User: What is the target?

Expert: It is an acyl-CoA thioester hydrolase of the YbgC/YbaW family, from Dethiosulfovibrionaceae.

User: Where does the 76-residue minibinder sit? These are the sequences.

Target: MICRSCDVTFRVRYAETDQMGIAHHSNYFVWFEMGRSELCLLWGVPYEQWEKAGVILPLAEVSCRYRRPALYDEQLRLVTTLDSVSRVSVSFSYRLLGAEGELRAQGWTKHAFASPDGKLIKGGHEFLSPLIETMKRVLETPENA

Starting binder: GESSAIAFLAGFKKSKPDYEMKIRVFDLDDENNGVRSYEVEVYDADDKKVGEIKIKAKNFIEAMKKIDKKVEEALQ

Folding the sequences together gives this model.
Amino acid sequence: MICRSCDVTFRVRYAETDQMGIAHHSNYFVWFEMGRSELCLLWGVPYEQWEKAGVILPLAEVSCRYRRPALYDEQLRLVTTLDSVSRVSVSFSYRLLGAEGELRAQGWTKHAFASPDGKLIKGGHEFLSPLIETMKRVLETPENA
Amino acid sequence: GESSAIAFLAGFKKSKPDYEMKIRVFDLDDENNGVRSYEVEVYDADDKKVGEIKIKAKNFIEAMKKIDKKVEEALQ
């Protein structure tokens, strides 16, 4: 049984910010990756297991809407959600929340399924096929708060 | 253009309007020794496209750091 979403709580580190204490935009994508990694871990299929099965997840598309800056030493909560899946790709959505629950940023990523040599996987993979079906079943179930 | 997108991103260090970046990656079946092409579109708070940045890099984080460098140069 896999969960559709997970939360990761973290503090913005000094090294992630400029001289004004504002987090650089590039760090948000590192935080998104942390959220994806945790979600896969909760599924029982951490990224190491994908790699051992001959699957990597290159980024195809990314978006991030920066609504309010994140500041040094703030505690943030990142909610990562499985958004969609197909034979050839998987996508996730992200909501970055401040301490009072206010939206700081929201994002979306789309990943292709590929072998470690970079060639796209288009179906029939022993590890991916059952996982994709499981993800499809999860997406058909109404999301609970 | 690109100069408009870079100037816009540099301006955000001095103000707080929201914005969006949309990034697409090309050359996933890479024949260029692992180098990929990134197209970064920047949108203002009204969802109006302000510009576009094209970057070649070996990975996504490197591509984003190249944008950071361009923004830093524009601030000087």

Expert: Its first strand pairs with the target strand running from Ala60 to Tyr66, while its second helix lies against target His25, Ser26 and Phe29. All structures and binding effects here are computed, not measured. Swaps are always in the binder, and the partners named for them are target residues. Each variant is compared with the reference, the best design so far.

User: Binder Phe60, in helix 2, rests against Phe29, Leu59 and Val62. Does p.Phe60Tyr increase binding, decrease it or leave it unchanged?

Expert: Predicted binding decreases. Tyrosine hydrogen-bonds to the Phe29 backbone but loses Val62. Its hydroxyl probably fits this greasy patch poorly.

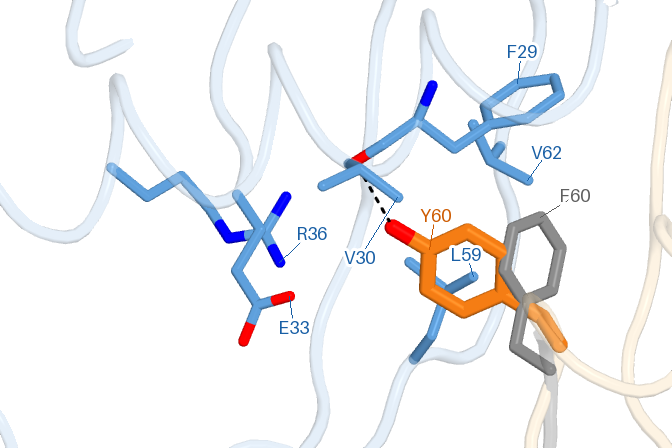
p.Phe60Tyr near target Phe29, Leu59 and Val62, with old side chains gray, new ones orange and target residues blue. Each close-up shows one of several predicted models, with close polar atoms joined by dashes; only those that persist from model to model count as bonds in the text.

User: Val71, in helix 2, has no lasting target contact. Is binding better or worse with p.Val71Ile?

Expert: Better, as modelled, so this becomes the reference. Isoleucine makes no steady contact either, and binder Lys13 and Asp68 lose polar links. The contacts don't explain the gain.

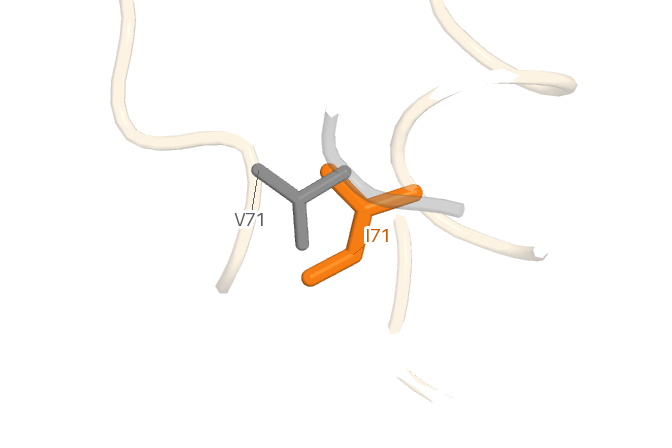
p.Val71Ile, with no target residue close enough to draw.

User: Loop residue Tyr19 pairs with Tyr66, strand residue Ile23 touches Phe29 and Val62, and Leu28 grazes Leu59. Do p.Tyr19Phe, p.Ile23Met and p.Leu28Met hurt?

Expert: Yes, predicted binding suffers. Phe19 adds His25, but Met23 loses Phe29, Met28 has no steady partner, and binder Val25 stops nestling against Ala60. Looser strand packing may be responsible.

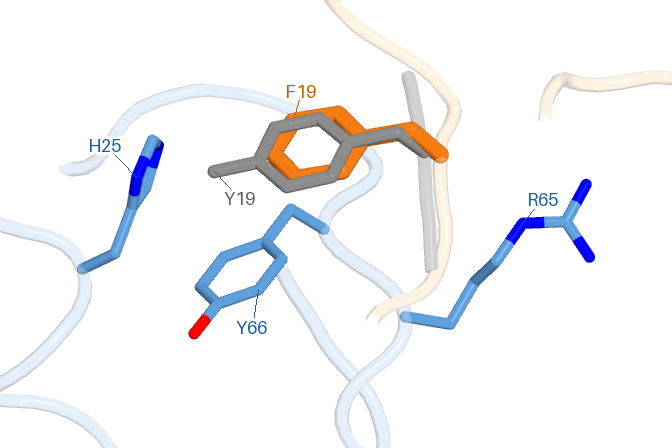
p.Tyr19Phe near target His25, Arg65 and Tyr66.

User: Pro17 brushes Tyr66, while Phe12, Arg36 and Val42 lack steady partners. What would you expect from p.Phe12Tyr, p.Pro17Glu, p.Arg36Lys and p.Val42Ile?

Expert: Expect roughly unchanged binding. Tyr12 only skims Tyr66, Arg68 and Pro69, and the others stay clear, so probably little is at stake.

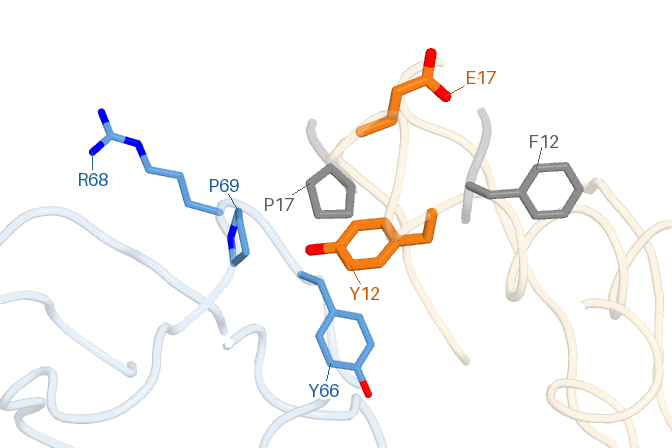
p.Phe12Tyr and p.Pro17Glu near target Tyr66, Arg68 and Pro69, with the old binder laid onto the new pose.

User: Glu20 touches Arg65, Lys22 touches Ser63, and Ile23 and Val25 pair with Val62 and Ala60. Are p.Glu20Lys, p.Lys22Ile, p.Ile23Tyr and p.Val25Phe a gain or a loss?

Expert: A predicted loss. Lys20 puts positive charge beside Arg65 and Arg67. The new rings find partners, including a Tyr23 hydrogen bond to His25, but both positions lose their backbone pairing. Repulsion and disrupted pairing could each contribute.

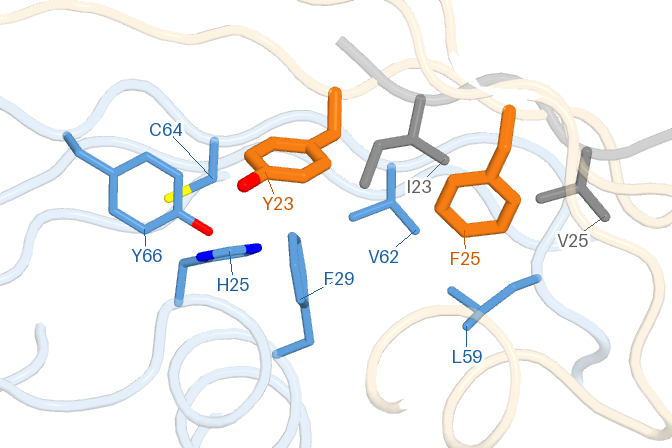
p.Ile23Tyr and p.Val25Phe near target His25, Phe29, Leu59 and Val62, with the old binder laid onto the new pose.

User: Binder Asp18 forms a salt bridge with Arg65, Leu28 and Asp29 contribute little contact, and Phe60 occupies the greasy patch. Any benefit from p.Asp18Ile, p.Leu28Gln, p.Asp29Thr and p.Phe60Leu?

Expert: No predicted benefit, and no harm. The bridge disappears, but Leu60 keeps all three partners and binder Ile61 reaches Phe29 and Val30. Leucine appears an adequate hydrophobic substitute.

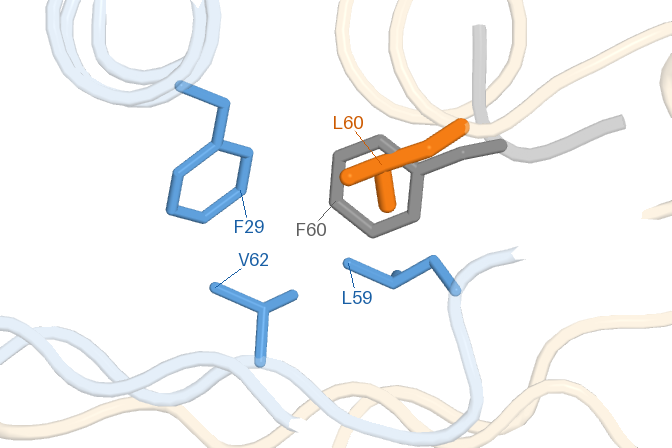
p.Phe60Leu near target Phe29, Leu59 and Val62.

User: With binder Asp18 bridging to Arg65 and Val25 paired with Ala60, how would you classify p.Asp18Glu and p.Val25Thr?

Expert: Predicted binding is essentially unchanged. Glu18 reaches both Arg65 and Arg67, and threonine, shaped like valine, preserves the pairing. Extra salt bridges may be worth little where water competes for them.

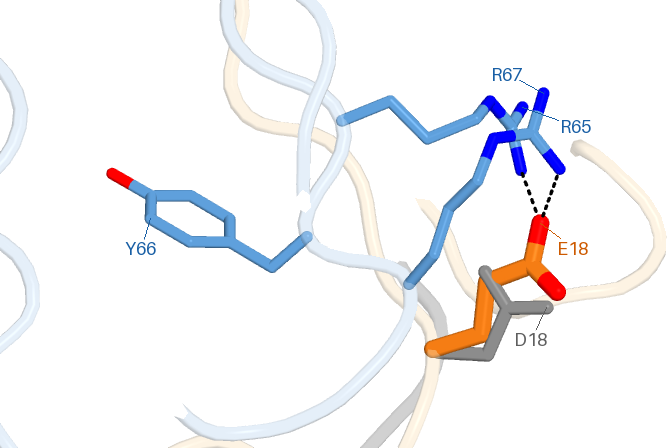
p.Asp18Glu near target Arg65, Tyr66 and Arg67.

User: Binder Asp18 and Tyr19 meet Arg65 and Tyr66, Arg36 has no partner, and Asp68 grazes His25. Better or worse with p.Asp18Glu, p.Tyr19Phe, p.Arg36Glu and p.Asp68Glu?

Expert: Worse, by prediction. Yet Glu18 bridges both arginines, Phe19 keeps Tyr66, and Glu68 hydrogen-bonds to Ser26. The contacts offer no explanation.

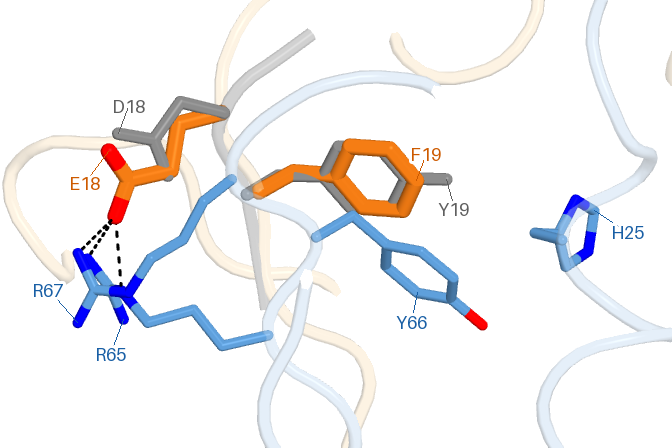
p.Tyr19Phe and p.Asp18Glu near target His25, Arg65, Tyr66 and Arg67.

User: Binder Asp18 and Glu20 both meet Arg65, and Lys22 touches Ser63. Would p.Asp18Ser, p.Glu20Met and p.Lys22Glu do damage?

Expert: Yes, modelled binding suffers. Met20 lies against the arginines and Glu22 bridges to Arg65, but Ser18 loses contact and binder Ala45 loses its hydrogen bond to Arg65. An acid at 22 may not replace those removed.

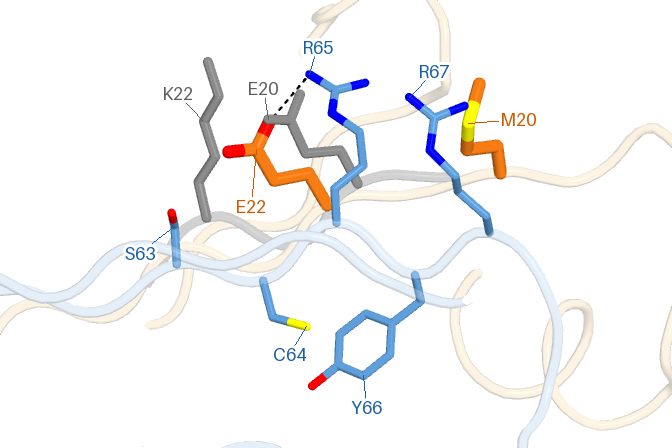
p.Glu20Met and p.Lys22Glu near target Ser63, Arg65 and Arg67, with the old binder laid onto the new pose.

User: Pro17 brushes Tyr66, and Tyr19 pairs with it. What should I expect from p.Pro17Phe and p.Tyr19Phe?

Expert: Expect stronger binding, probably; this is the new reference. Phe17 spreads across Tyr66, Arg67, Arg68 and Pro69, while Phe19 keeps the old contacts. The added burial is a plausible cause, though neither swap is isolated.

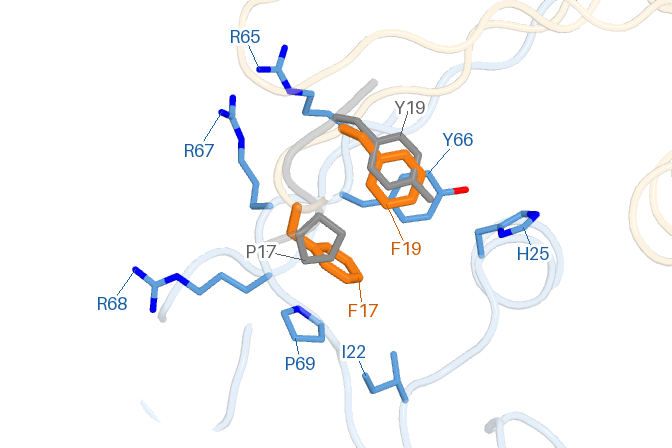
p.Tyr19Phe and p.Pro17Phe near target Tyr66, Arg67, Arg68 and Pro69.

User: Lys16 has no steady partner, Met21 touches His25 and Tyr66 while pairing with Cys64, and Lys22 skims Val62 and Ser63. Gain or loss for p.Lys16Pro, p.Met21His and p.Lys22Thr?

Expert: A predicted gain, and all three carry forward. The pose shifts: His21 hydrogen-bonds to His25 and pairs with Tyr66, while Thr22 hydrogen-bonds to Arg65. Pro16 has no steady contact, and binder Phe17 loses much of its packing. The strand seems to settle into a more favorable register.

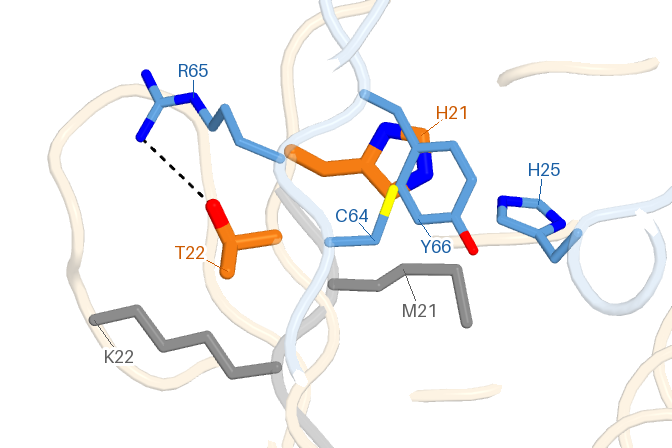
p.Met21His and p.Lys22Thr near target His25, Cys64, Arg65 and Tyr66, with the old binder laid onto the new pose.

User: His21 now engages His25 and Tyr66. Any benefit from reverting it with p.His21Met?

Expert: None; it is a predicted liability. Methionine touches both but loses the His25 hydrogen bond, and the pose shifts, returning its pairing to Cys64. This lone swap suggests histidine anchors the newer register.

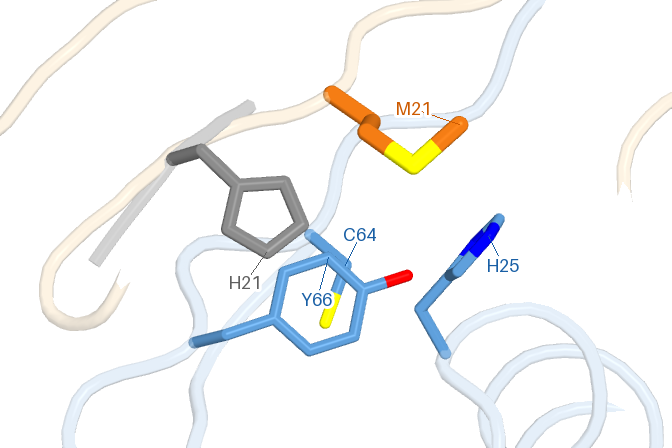
p.His21Met near target His25, Cys64 and Tyr66, with the old binder laid onto the new pose.

User: Phe19 covers Tyr66 through Pro69, His21 bonds to His25, and Asp68 hydrogen-bonds to His25 and Ser26. How do you classify p.Phe19Asp, p.His21Met and p.Asp68Leu?

Expert: Predicted binding decreases sharply. Asp19 loses contact, Met21 keeps only backbone pairing, and Leu68 touches His25 and Ser26 without hydrogen bonds. Weakening several anchors together probably explains the size.

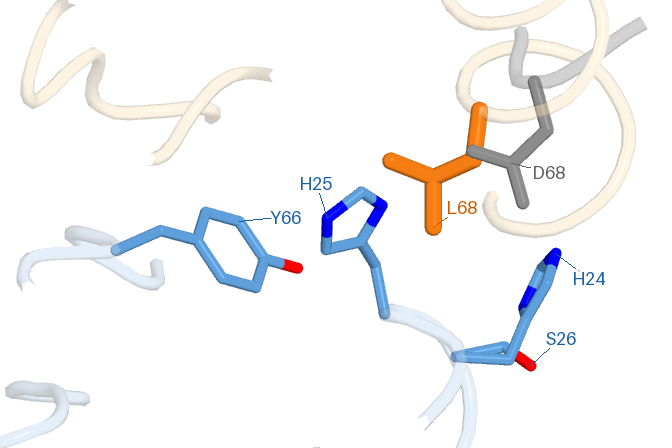
p.Asp68Leu near target His24, His25 and Ser26, with the old binder laid onto the new pose.

User: Leu9, in helix 1, grazes His25, and Phe60 meets Phe29, Leu59 and Val62. Better or worse with p.Leu9Gln and p.Phe60Val?

Expert: Worse, as modelled. Gln9 has no steady contact, and Val60 misses Val62. Valine may be too short, though glutamine could also disturb the binder's fold.

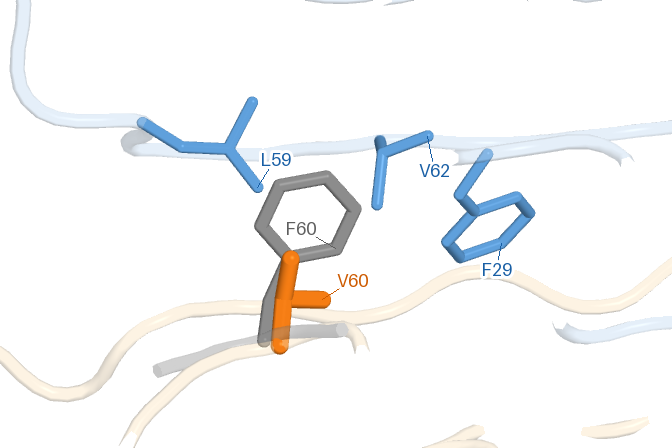
p.Phe60Val near target Phe29, Leu59 and Val62.

User: Strand residue Phe26 leans on Glu61, and Phe60 sits in its patch. Do p.Phe26Leu and p.Phe60Leu hurt?

Expert: Yes, predicted binding suffers badly. Leu60 keeps its partners, but Leu26 loses Glu61 and the pose shifts. Since an earlier variant tolerates Leu60, suspicion falls on position 26 or the combination.

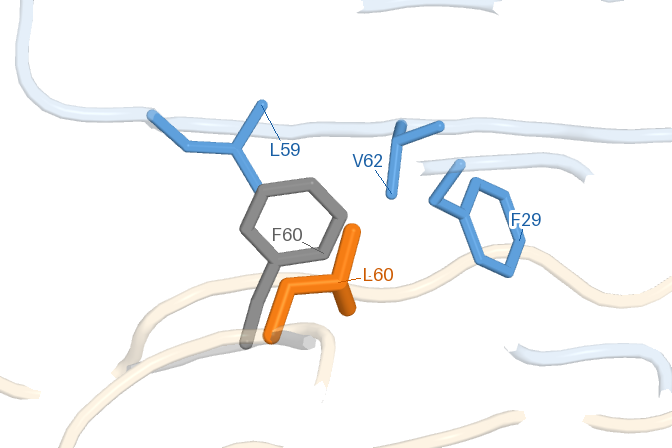
p.Phe60Leu near target Phe29, Leu59 and Val62.

User: Loop residue Asp44 only skims Arg65. What would you expect from p.Asp44Gln?

Expert: Expect about the same binding. Gln44 has no steady contact, and binder Thr22 lets go of Arg65, suggesting neither link is essential.

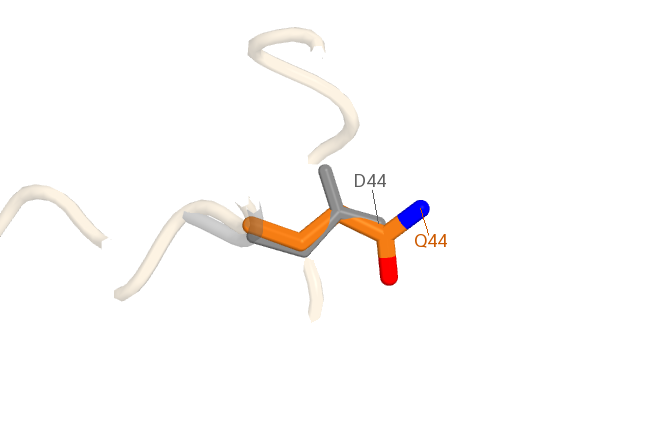
p.Asp44Gln, with no target residue close enough to draw.

User: Glu20 bridges to Arg65 and Arg67, Arg24 bridges to Glu61, and Glu72 sits near the like-charged target Asp18. Gain or loss for p.Glu20Pro, p.Arg24Lys and p.Glu72Pro?

Expert: A predicted loss. Those salt bridges vanish, as does binder His21's hydrogen bond to His25. Pro72 removes the like charge but may distort helix 2.

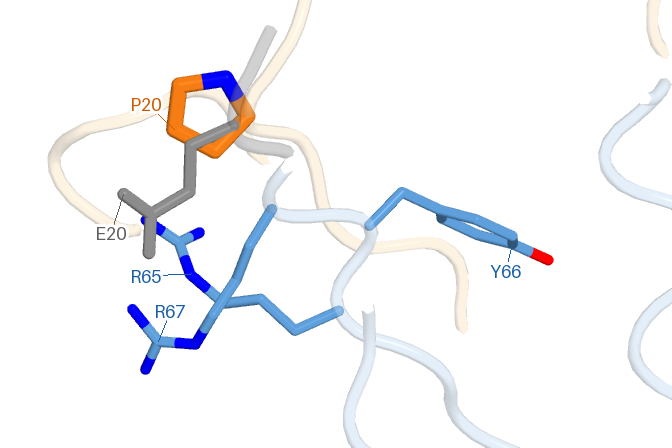
p.Glu20Pro near target Arg65, Tyr66 and Arg67.

User: Val25 now pairs with Val62, which Phe60 also touches. Any benefit from p.Val25Ile and p.Phe60Leu?

Expert: No benefit or harm is predicted. Ile25 keeps the pairing and picks up Phe29 as Leu60 releases it, so the two may compensate.

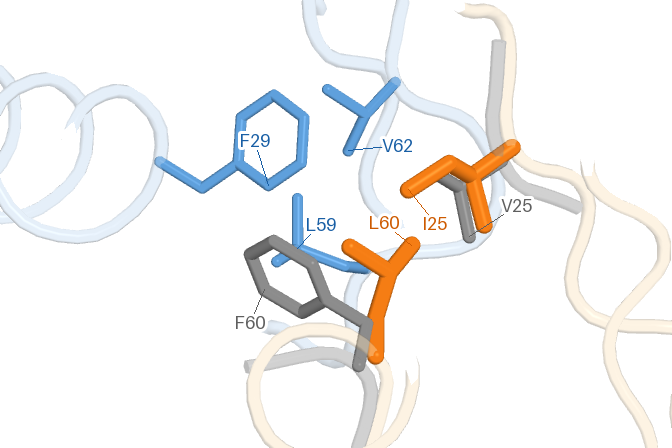
p.Phe60Leu and p.Val25Ile near target Phe29, Leu59 and Val62.

User: Ser15 has no partner, Phe19 covers Tyr66 through Pro69, Lys65 grazes Ser26, and Glu72 lies near target Asp18. How do you classify p.Ser15Asn, p.Phe19Tyr, p.Lys65Arg and p.Glu72Gln?

Expert: Predicted binding increases, and all four are kept. Binder Arg65 settles against Ser26, and Gln72 against His24. Asn15 stays clear, and Tyr19 only brushes Tyr66. Relieved repulsion and a snugger helix may outweigh the lost loop packing.

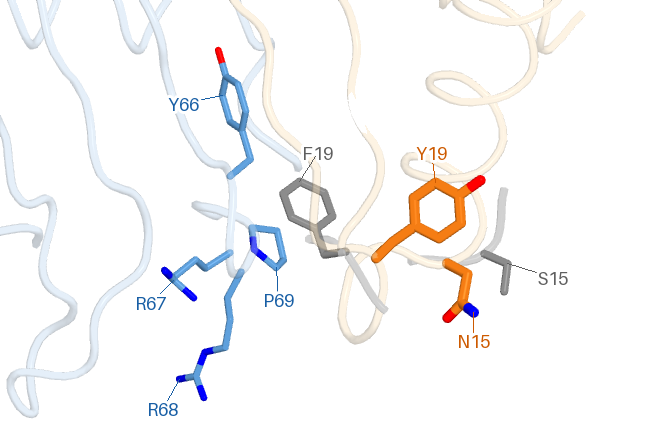
p.Phe19Tyr and p.Ser15Asn near target Tyr66, Arg67, Arg68 and Pro69.

User: Which design comes out best?

Expert: That variant, with a confidently modelled interface and far better predicted binding than the start. It carries p.Ser15Asn, p.Lys16Pro, p.Pro17Phe, p.Met21His, p.Lys22Thr, p.Lys65Arg, p.Val71Ile and p.Glu72Gln, with position 19 back at tyrosine.

Final binder: GESSAIAFLAGFKKNPFDYEHTIRVFDLDDENNGVRSYEVEVYDADDKKVGEIKIKAKNFIEAMRKIDKKIQEALQ

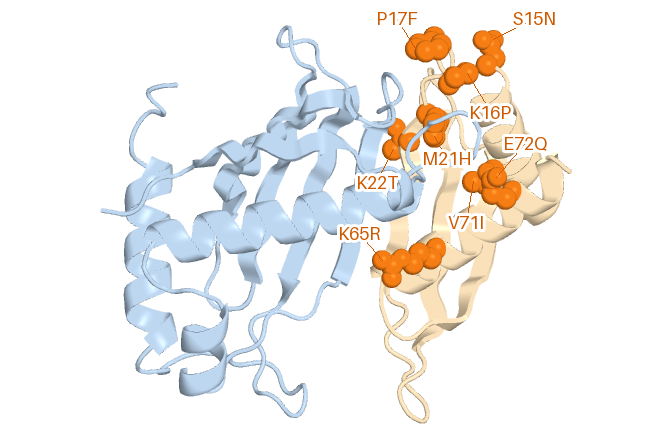
The final complex, with the target pale blue, the binder pale orange and side chains differing from the start as orange spheres.

User: What does this target want from a binder?

Expert: The predictions favor a strand whose positions 21, 23, 25 and 27 pair with target Tyr66, Cys64, Val62 and Ala60. Histidine at 21, hydrogen-bonded to target His25, has the clearest support. Branched side chains suit 23 and 25, and Phe26 against target Glu61 looks worth keeping.

In helix 2, they favor phenylalanine at 60 against target Leu59 and Val62, with leucine sometimes tolerated. Met64 covers target Phe29, Asp68 hydrogen-bonds to target His25 and Ser26, and isoleucine at 71 helps without steady contact.

Charges are best matched: binder Glu20 facing target Arg65 and Arg67, binder Arg24 facing target Glu61, and a neutral residue at 72 near target Asp18.

The predictions disfavor tyrosine at 60 and methionine at 21. On weaker evidence from combined swaps, avoid valine at 60, rings at 23 and 25, removing the acid at 20 or Asp68, and proline in helix 2.